# Side-chain recognition between a minibinder and Bm9891

The target is Bm9891, from Onchocercidae.

Target sequence: MLYVRKRDEQIYTPLHIIPPSLTGFIQAVVEKFGVESDKISGLFKQCTKGVTVKLDDDMLKHYCNEDTFIIDIEQAQDDPSCCTVTLIELPPTHFSQAT

Starting minibinder sequence: SAAAEAEEEFDRLLRQGRRLLRLYRRSRRRARRAFVRVMRERGLRPTEGDFREAMRYLSRVDEGEPEYYAFYLDAIVRAVRRRQRRQQ

In silico complex, binder last:
Amino acid sequence: MLYVRKRDEQIYTPLHIIPPSLTGFIQAVVEKFGVESDKISGLFKQCTKGVTVKLDDDMLKHYCNEDTFIIDIEQAQDDPSCCTVTLIELPPTHFSQAT
Amino acid sequence: SAAAEAEEEFDRLLRQGRRLLRLYRRSRRRARRAFVRVMRERGLRPTEGDFREAMRYLSRVDEGEPEYYAFYLDAIVRAVRRRQRRQQ
């Protein structure tokens, strides 16, 4: 399970990813956000400095441990009928940073 | 700032991941000691399983896409940190 919010939202919501894999992630996104699975053309992870890589099962397995992200669902650049899904890292809060 | 520190950590993880793979190709023992040091500097106590998993991920990184060193090592760091917090 991991927690997501859209960039313009304040409250995180759980994604129940079963199994903790790309397939389970796609299904959770479909169920939570109403996108069509065959319209998802790419899955990505973005770090705090904006570097983006393709998401894989191994990263996702470790993220499904109550981690929190912004979820970004955008029209695909090369195909407007498809969308991409990005998990975006936020920097830690000021108090967390002090430890 | 929090953003600047996170960016520095990303760069550090990239360098550490690349170095761990380089050591691993020469000596498992040296790579294990370096991995323990990487975790210890973050206040973490890894297992042998964490080391094996990290080396498996890092071994897949293509030097044309070196940012994956940081993403994979970060994935292990966060998993160890969460497990350790739950034990306290």

All structures and outcomes described here are predictions of a structural model, plausible but untested by experiment.

## The binder's N-terminal end

The first mutant, A2M/S27A, makes the modelled interface deteriorate sharply from that of the starting design, which remains the reference. Binder A2, in helix 1, only grazes target P92, and binder S27 lies in a loop with no lasting target contact. The model cannot place the mutant reliably, so contacts offer no explanation and neither replacement can be singled out.

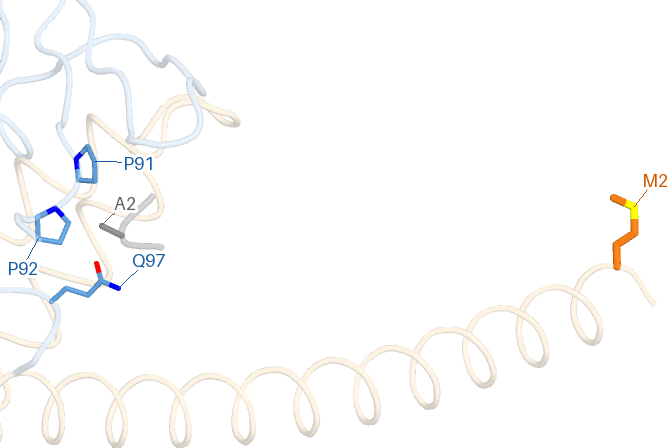
A2M, overlaid on the earlier design's pose, near target P91, P92 and Q97, with the old side chain gray, the new one orange and target residues blue. Dashes in these pictures mark polar contacts in a single prediction; the text goes by what most predictions agree on, which may be fewer bonds.

With A2L/Q16L, the modelled interface improves. Leucine at binder position 2 rests against target P92, T93 and H94, while position 16 stays clear of the target. Binder R78 also gains contact with target F69. Fuller coverage of the proline-containing loop is a plausible cause, although leucine at 16 could help by stabilizing helix 1. This mutant becomes the reference.

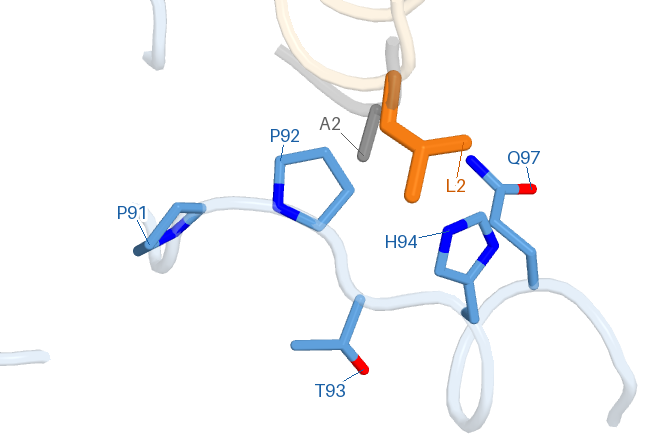
A2L with target P91, P92, T93, H94 and Q97.

## Helices 3 and 4 across the target's helix and strands

E53F/R60P brings a large deterioration and is not kept. In helix 3 of the reference, E53 forms a salt bridge with target K61 and a hydrogen bond with H62, while R60 pairs with target D58. The mutant has no dependable binding geometry. Both charges are gone and proline tends to disrupt a helix, so either replacement could be responsible.

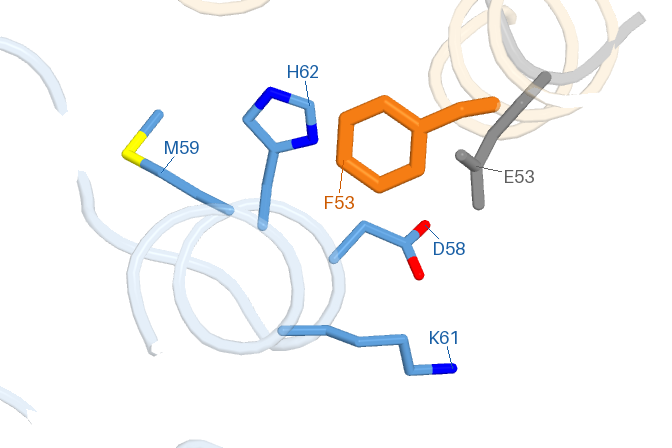
E53F with target D58, M59, K61 and H62.

The interface also deteriorates greatly with Y57F/F71Y, which is discarded. Binder Y57, in helix 3, lies against target D58 and H62 and hydrogen-bonds to the histidine. Binder F71, in helix 4, nestles among target K45, Q46, C47, V51, V53 and M59. The mutant removes a hydroxyl from one ring and adds one to the other, and its placement is too uncertain to show which matters.

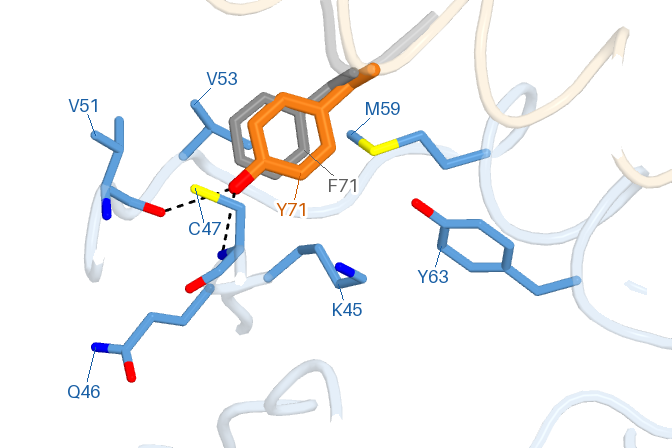
F71Y, from Y57F/F71Y, with target K45, Q46, C47, V51, V53, M59 and Y63.

R78Q alone causes a severe deterioration, and the arginine stays. From binder helix 4, R78 lies along target Y63, D67 and F69 and forms salt bridges with D67 and E89, despite the nearby positive charge of target K45. Glutamine keeps no stable contact, and neighbors loosen too, including binder F71 from target M59. The site appears to need arginine's reach and charge, which a shorter, neutral amide cannot supply.

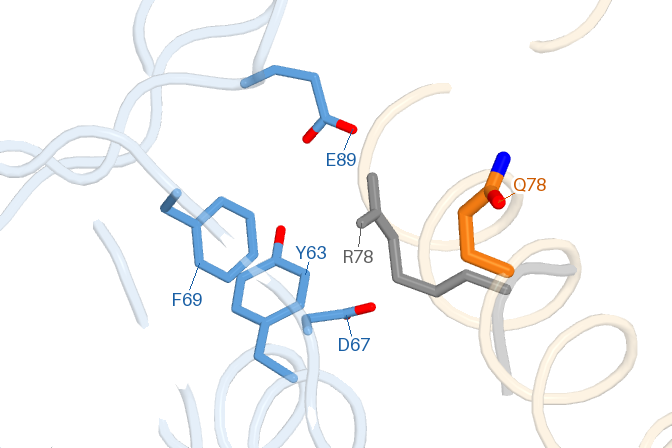
R78Q with target Y63, D67, F69 and E89.

For Y72F, the modelled interface deteriorates markedly, so the reference is unchanged. The new ring in binder helix 4 touches target D56 and M59 just as tyrosine does, but the hydrogen bond to D56 disappears. The hydroxyl therefore seems important, probably because a carboxylate partly covered by a ring needs a polar partner.

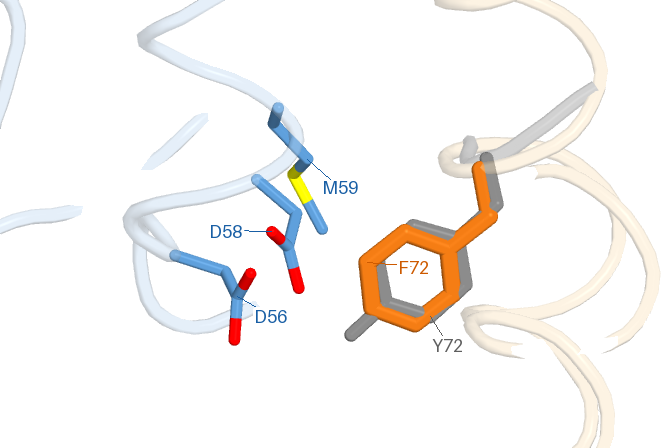
Y72F with target D56, D58 and M59.

On its own, F71Y produces a large deterioration and is rejected. The binder's tyrosine gains hydrogen bonds to the backbone of target K45, C47 and V51, but no longer lies snugly against Q46 and V51. Binder Y72 and R78 also lose close contact with target D56 and D67, respectively. The pocket may be too tight for an extra hydroxyl, whose new bonds need not repay the cost of burying it. This replacement could by itself account for the result of Y57F/F71Y.

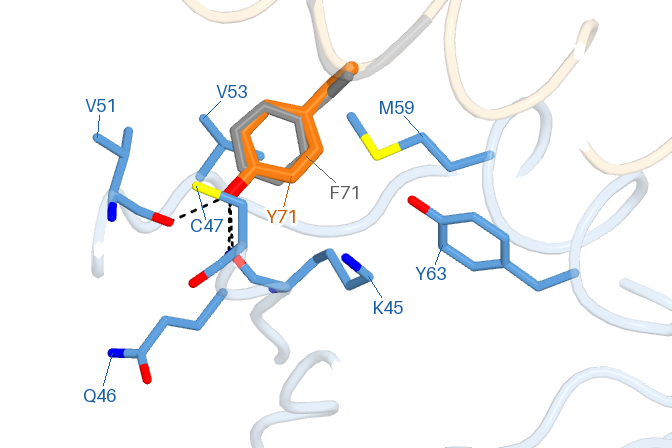
F71Y alone with target K45, Q46, C47, V51, V53, M59 and Y63.

Y57R/R78V makes the interface deteriorate drastically and is dropped. It removes the binder's ring beside target H62 along with the arginine that bridges target D67 and E89, and no trustworthy arrangement emerges. Given R78Q, losing that arginine may be enough, but the share of Y57R is unknown.

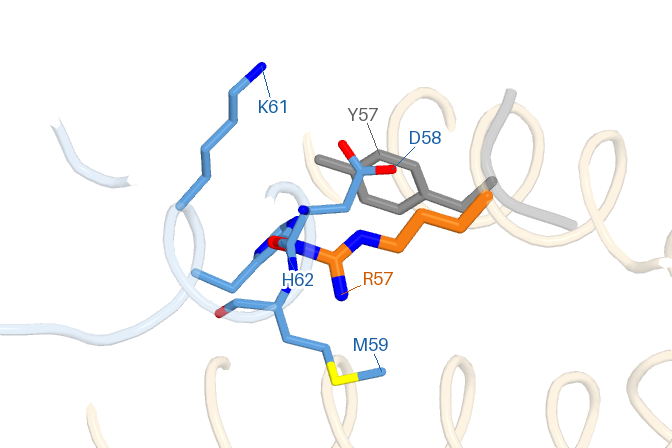
Y57R with target D58, M59, K61 and H62.

## Polar contacts near target D58 to E66

R86Q leaves the modelled interface essentially unchanged and is not adopted. Near the end of binder helix 4, arginine hydrogen-bonds to target N65, which glutamine merely brushes. This peripheral bond seems to contribute little, perhaps because water readily substitutes for it.

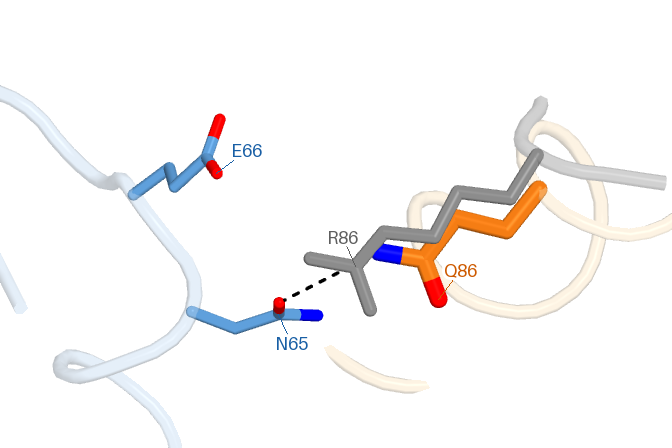
R86Q with target N65 and E66.

With Y57K the interface deteriorates, and tyrosine is retained. The binder's lysine keeps a hydrogen bond to target H62 and adds a salt bridge and a backbone hydrogen bond with D58. However, it gives up the ring's contact with H62 and brings a positive charge near target K61. Binder E53 also loses its bond to H62 and comes near the like-charged D58. These costs apparently outweigh the new ion pair.

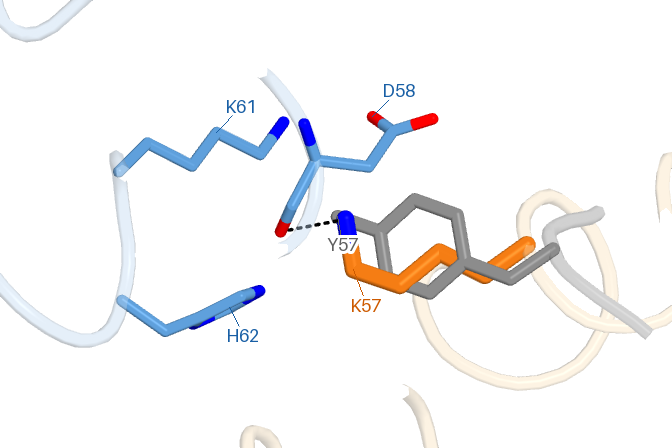
Y57K with target D58, K61 and H62.

## Helix 1 beside the target's loops

A large deterioration follows A6I/I76Q, which is set aside. Binder A6 touches target T48, and isoleucine reaches P92 as well, while position 76 in helix 4 only skims target H62 with either side chain. Binder L2 loses target T93, and target Y63 trades contact with binder R78 for A75. These shifts do not clearly explain so large an effect or assign it to one replacement.

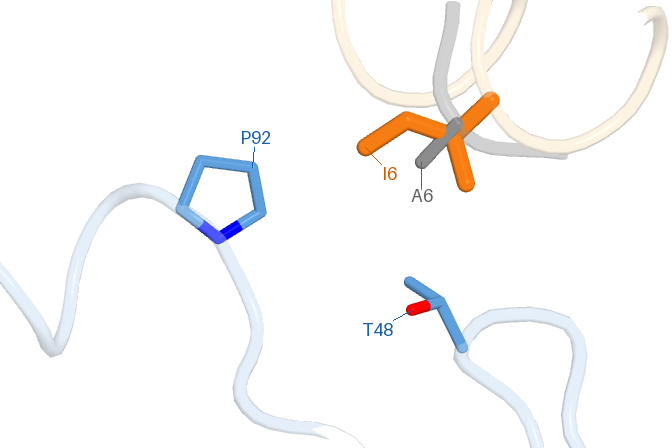
A6I with target T48 and P92.

The modelled interface deteriorates with A6L/E7I as well, and the reference stands. Binder L6 contacts target T48 and P91, and I7 lies against target K49 as glutamate did, though without a complementary charge. Binder L2 again loses target T93, and R78 loses F69. Hydrophobic bulk at position 6 may displace L2, but the two replacements cannot be separated.

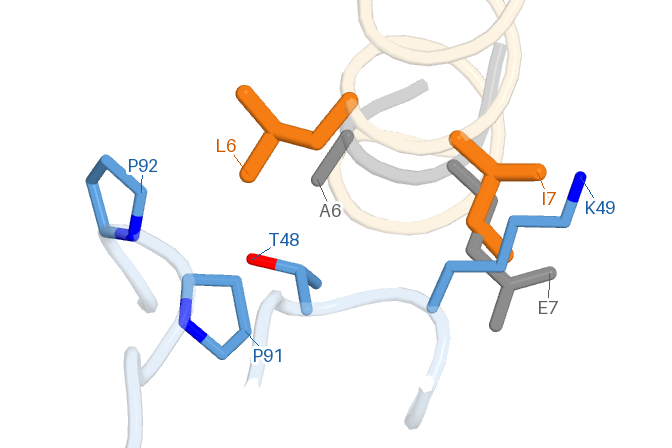
A6L/E7I with target T48, K49, P91 and P92.

## Around target D67 and V51

R82N makes no appreciable difference and is not carried forward. In binder helix 4, R82 runs along target N65, E66 and D67, hydrogen-bonding to the N65 backbone and forming a salt bridge with D67. Asparagine gives up the broad contact but keeps the backbone bond and hydrogen-bonds to D67. A neutral donor seems sufficient here, unlike at position 78.

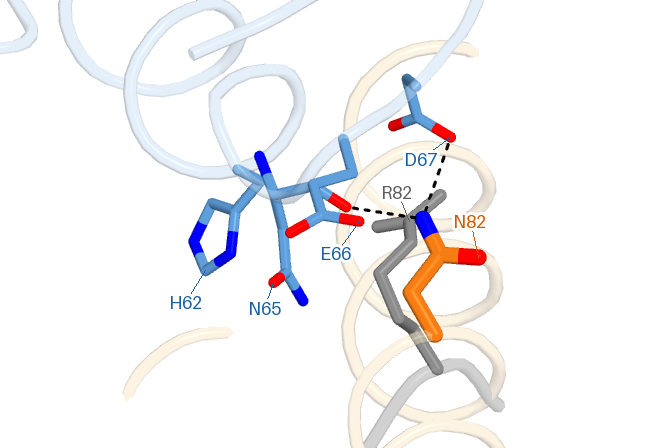
R82N with target H62, N65, E66 and D67.

The interface holds steady with F10Y, and the reference keeps phenylalanine. Either ring in binder helix 1 sits against target C47, K49 and V51. The added hydroxyl finds no target partner and presumably faces solvent, which would explain why it is tolerated here but not at position 71.

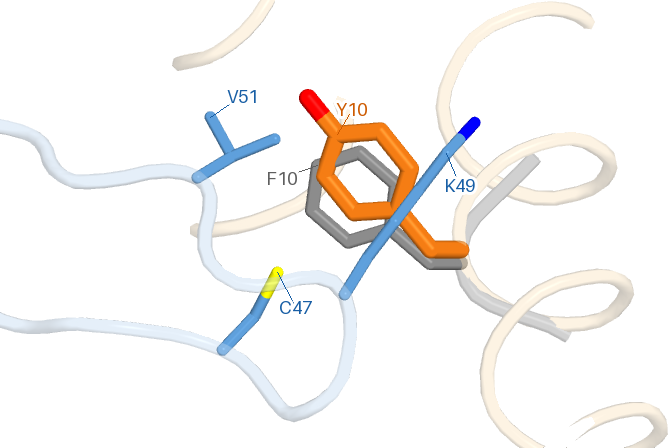
F10Y with target C47, K49 and V51.

Under E67L/R78N the modelled interface deteriorates steeply, and neither replacement is kept. Binder position 67, in helix 4, touches target V51 as either glutamate or leucine. Binder N78 only just reaches target E89, forfeiting the salt bridges and aromatic contacts. Binder F10 also loses target V51, and A75 shifts from target H62 to Y63. The parallel with R78Q points to the missing arginine, though E67L may contribute.

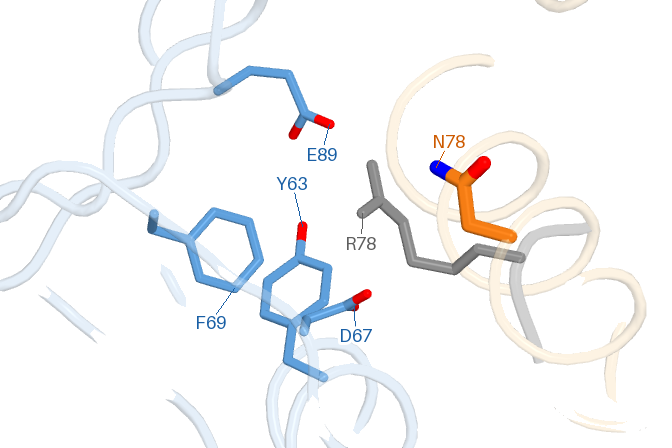
R78N with target Y63, D67, F69 and E89.

## Target M59 and T48 and their neighbors

Y72D leads to a major deterioration and is not retained. The binder loses the ring that covers target M59 and the hydroxyl that bonds to target D56, and the model finds no convincing placement. Aspartate would probably repel D56, consistent with the need for a hydrogen-bond donor suggested by Y72F.

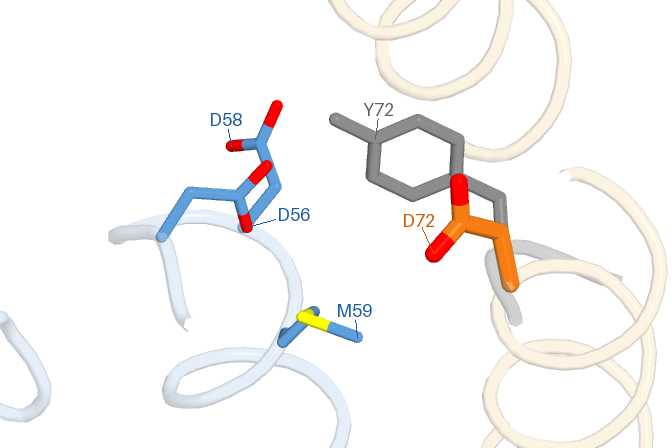
Y72D with target D56, D58 and M59.

With A75L, the modelled interface improves. Alanine in binder helix 4 touches only target H62, whereas leucine fits against M59, H62 and Y63, and its backbone hydrogen-bonds to H62. Some neighboring contacts lapse: binder Y57 no longer rests on target H62, nor F71 on M59, nor Y72 on D56, although both tyrosines keep their hydrogen bonds. Leucine appears to fill a hydrophobic hollow well enough to outweigh these losses, and the mutant becomes the reference.

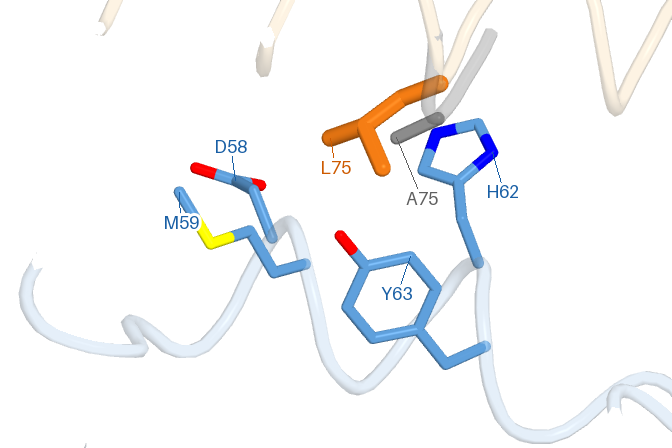
A75L with target D58, M59, H62 and Y63.

A6E leaves the interface about level with this reference and is not adopted. Binder A6 now makes only glancing contact with target T48 and P92, while glutamate leans on P92 without forming a salt bridge. The position seems to lie at the rim, where a flexible polar side chain fits but adds little.

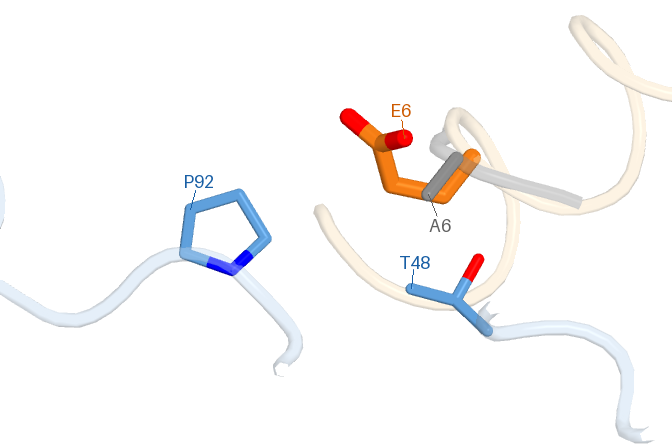
A6E with target T48 and P92.

## What the target asks of a binder

The best design carries A2L/Q16L/A75L. Its interface is confidently predicted and greatly improved over that of the starting design.

Final sequence: SLAAEAEEEFDRLLRLGRRLLRLYRRSRRRARRAFVRVMRERGLRPTEGDFREAMRYLSRVDEGEPEYYAFYLDLIVRAVRRRQRRQQ

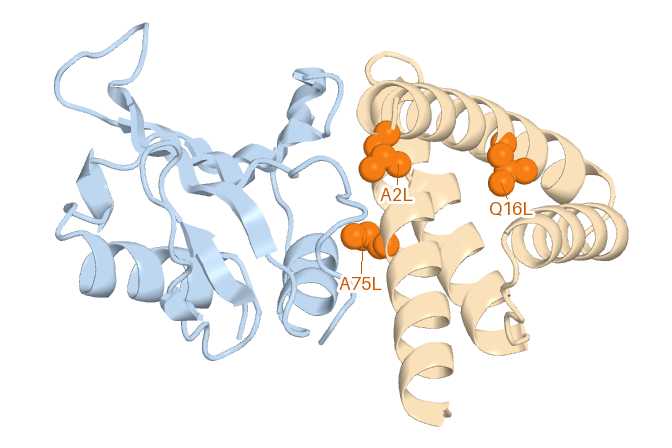
The final complex, with the target pale blue, the binder pale orange and side chains that differ from the start as orange spheres.

The predictions favor an interface carried by binder helix 4. It needs phenylalanine at 71 against the target's K45–C47 and V51–V53 strands, tyrosine at 72 to bond with target D56, and arginine at 78 to span target D67 and E89. Leucine at 75 suits the hollow formed by target M59, H62 and Y63.

Around this core, the model prefers tyrosine to lysine at binder position 57, beside target H62. It also favors leucine at 2 against target P92–H94, a gain seen only together with Q16L. Binder position 10 accepts phenylalanine or tyrosine, 82 and 86 tolerate neutral amides, and 6 tolerates glutamate.

The changes to avoid, according to these predictions, are adding a hydroxyl at binder position 71, removing one or introducing an acid at 72, and placing a short, neutral side chain at 78. Hydrophobic bulk at 6 and replacement of the charged E53 and R60 also warrant caution, although the evidence comes only from double mutants.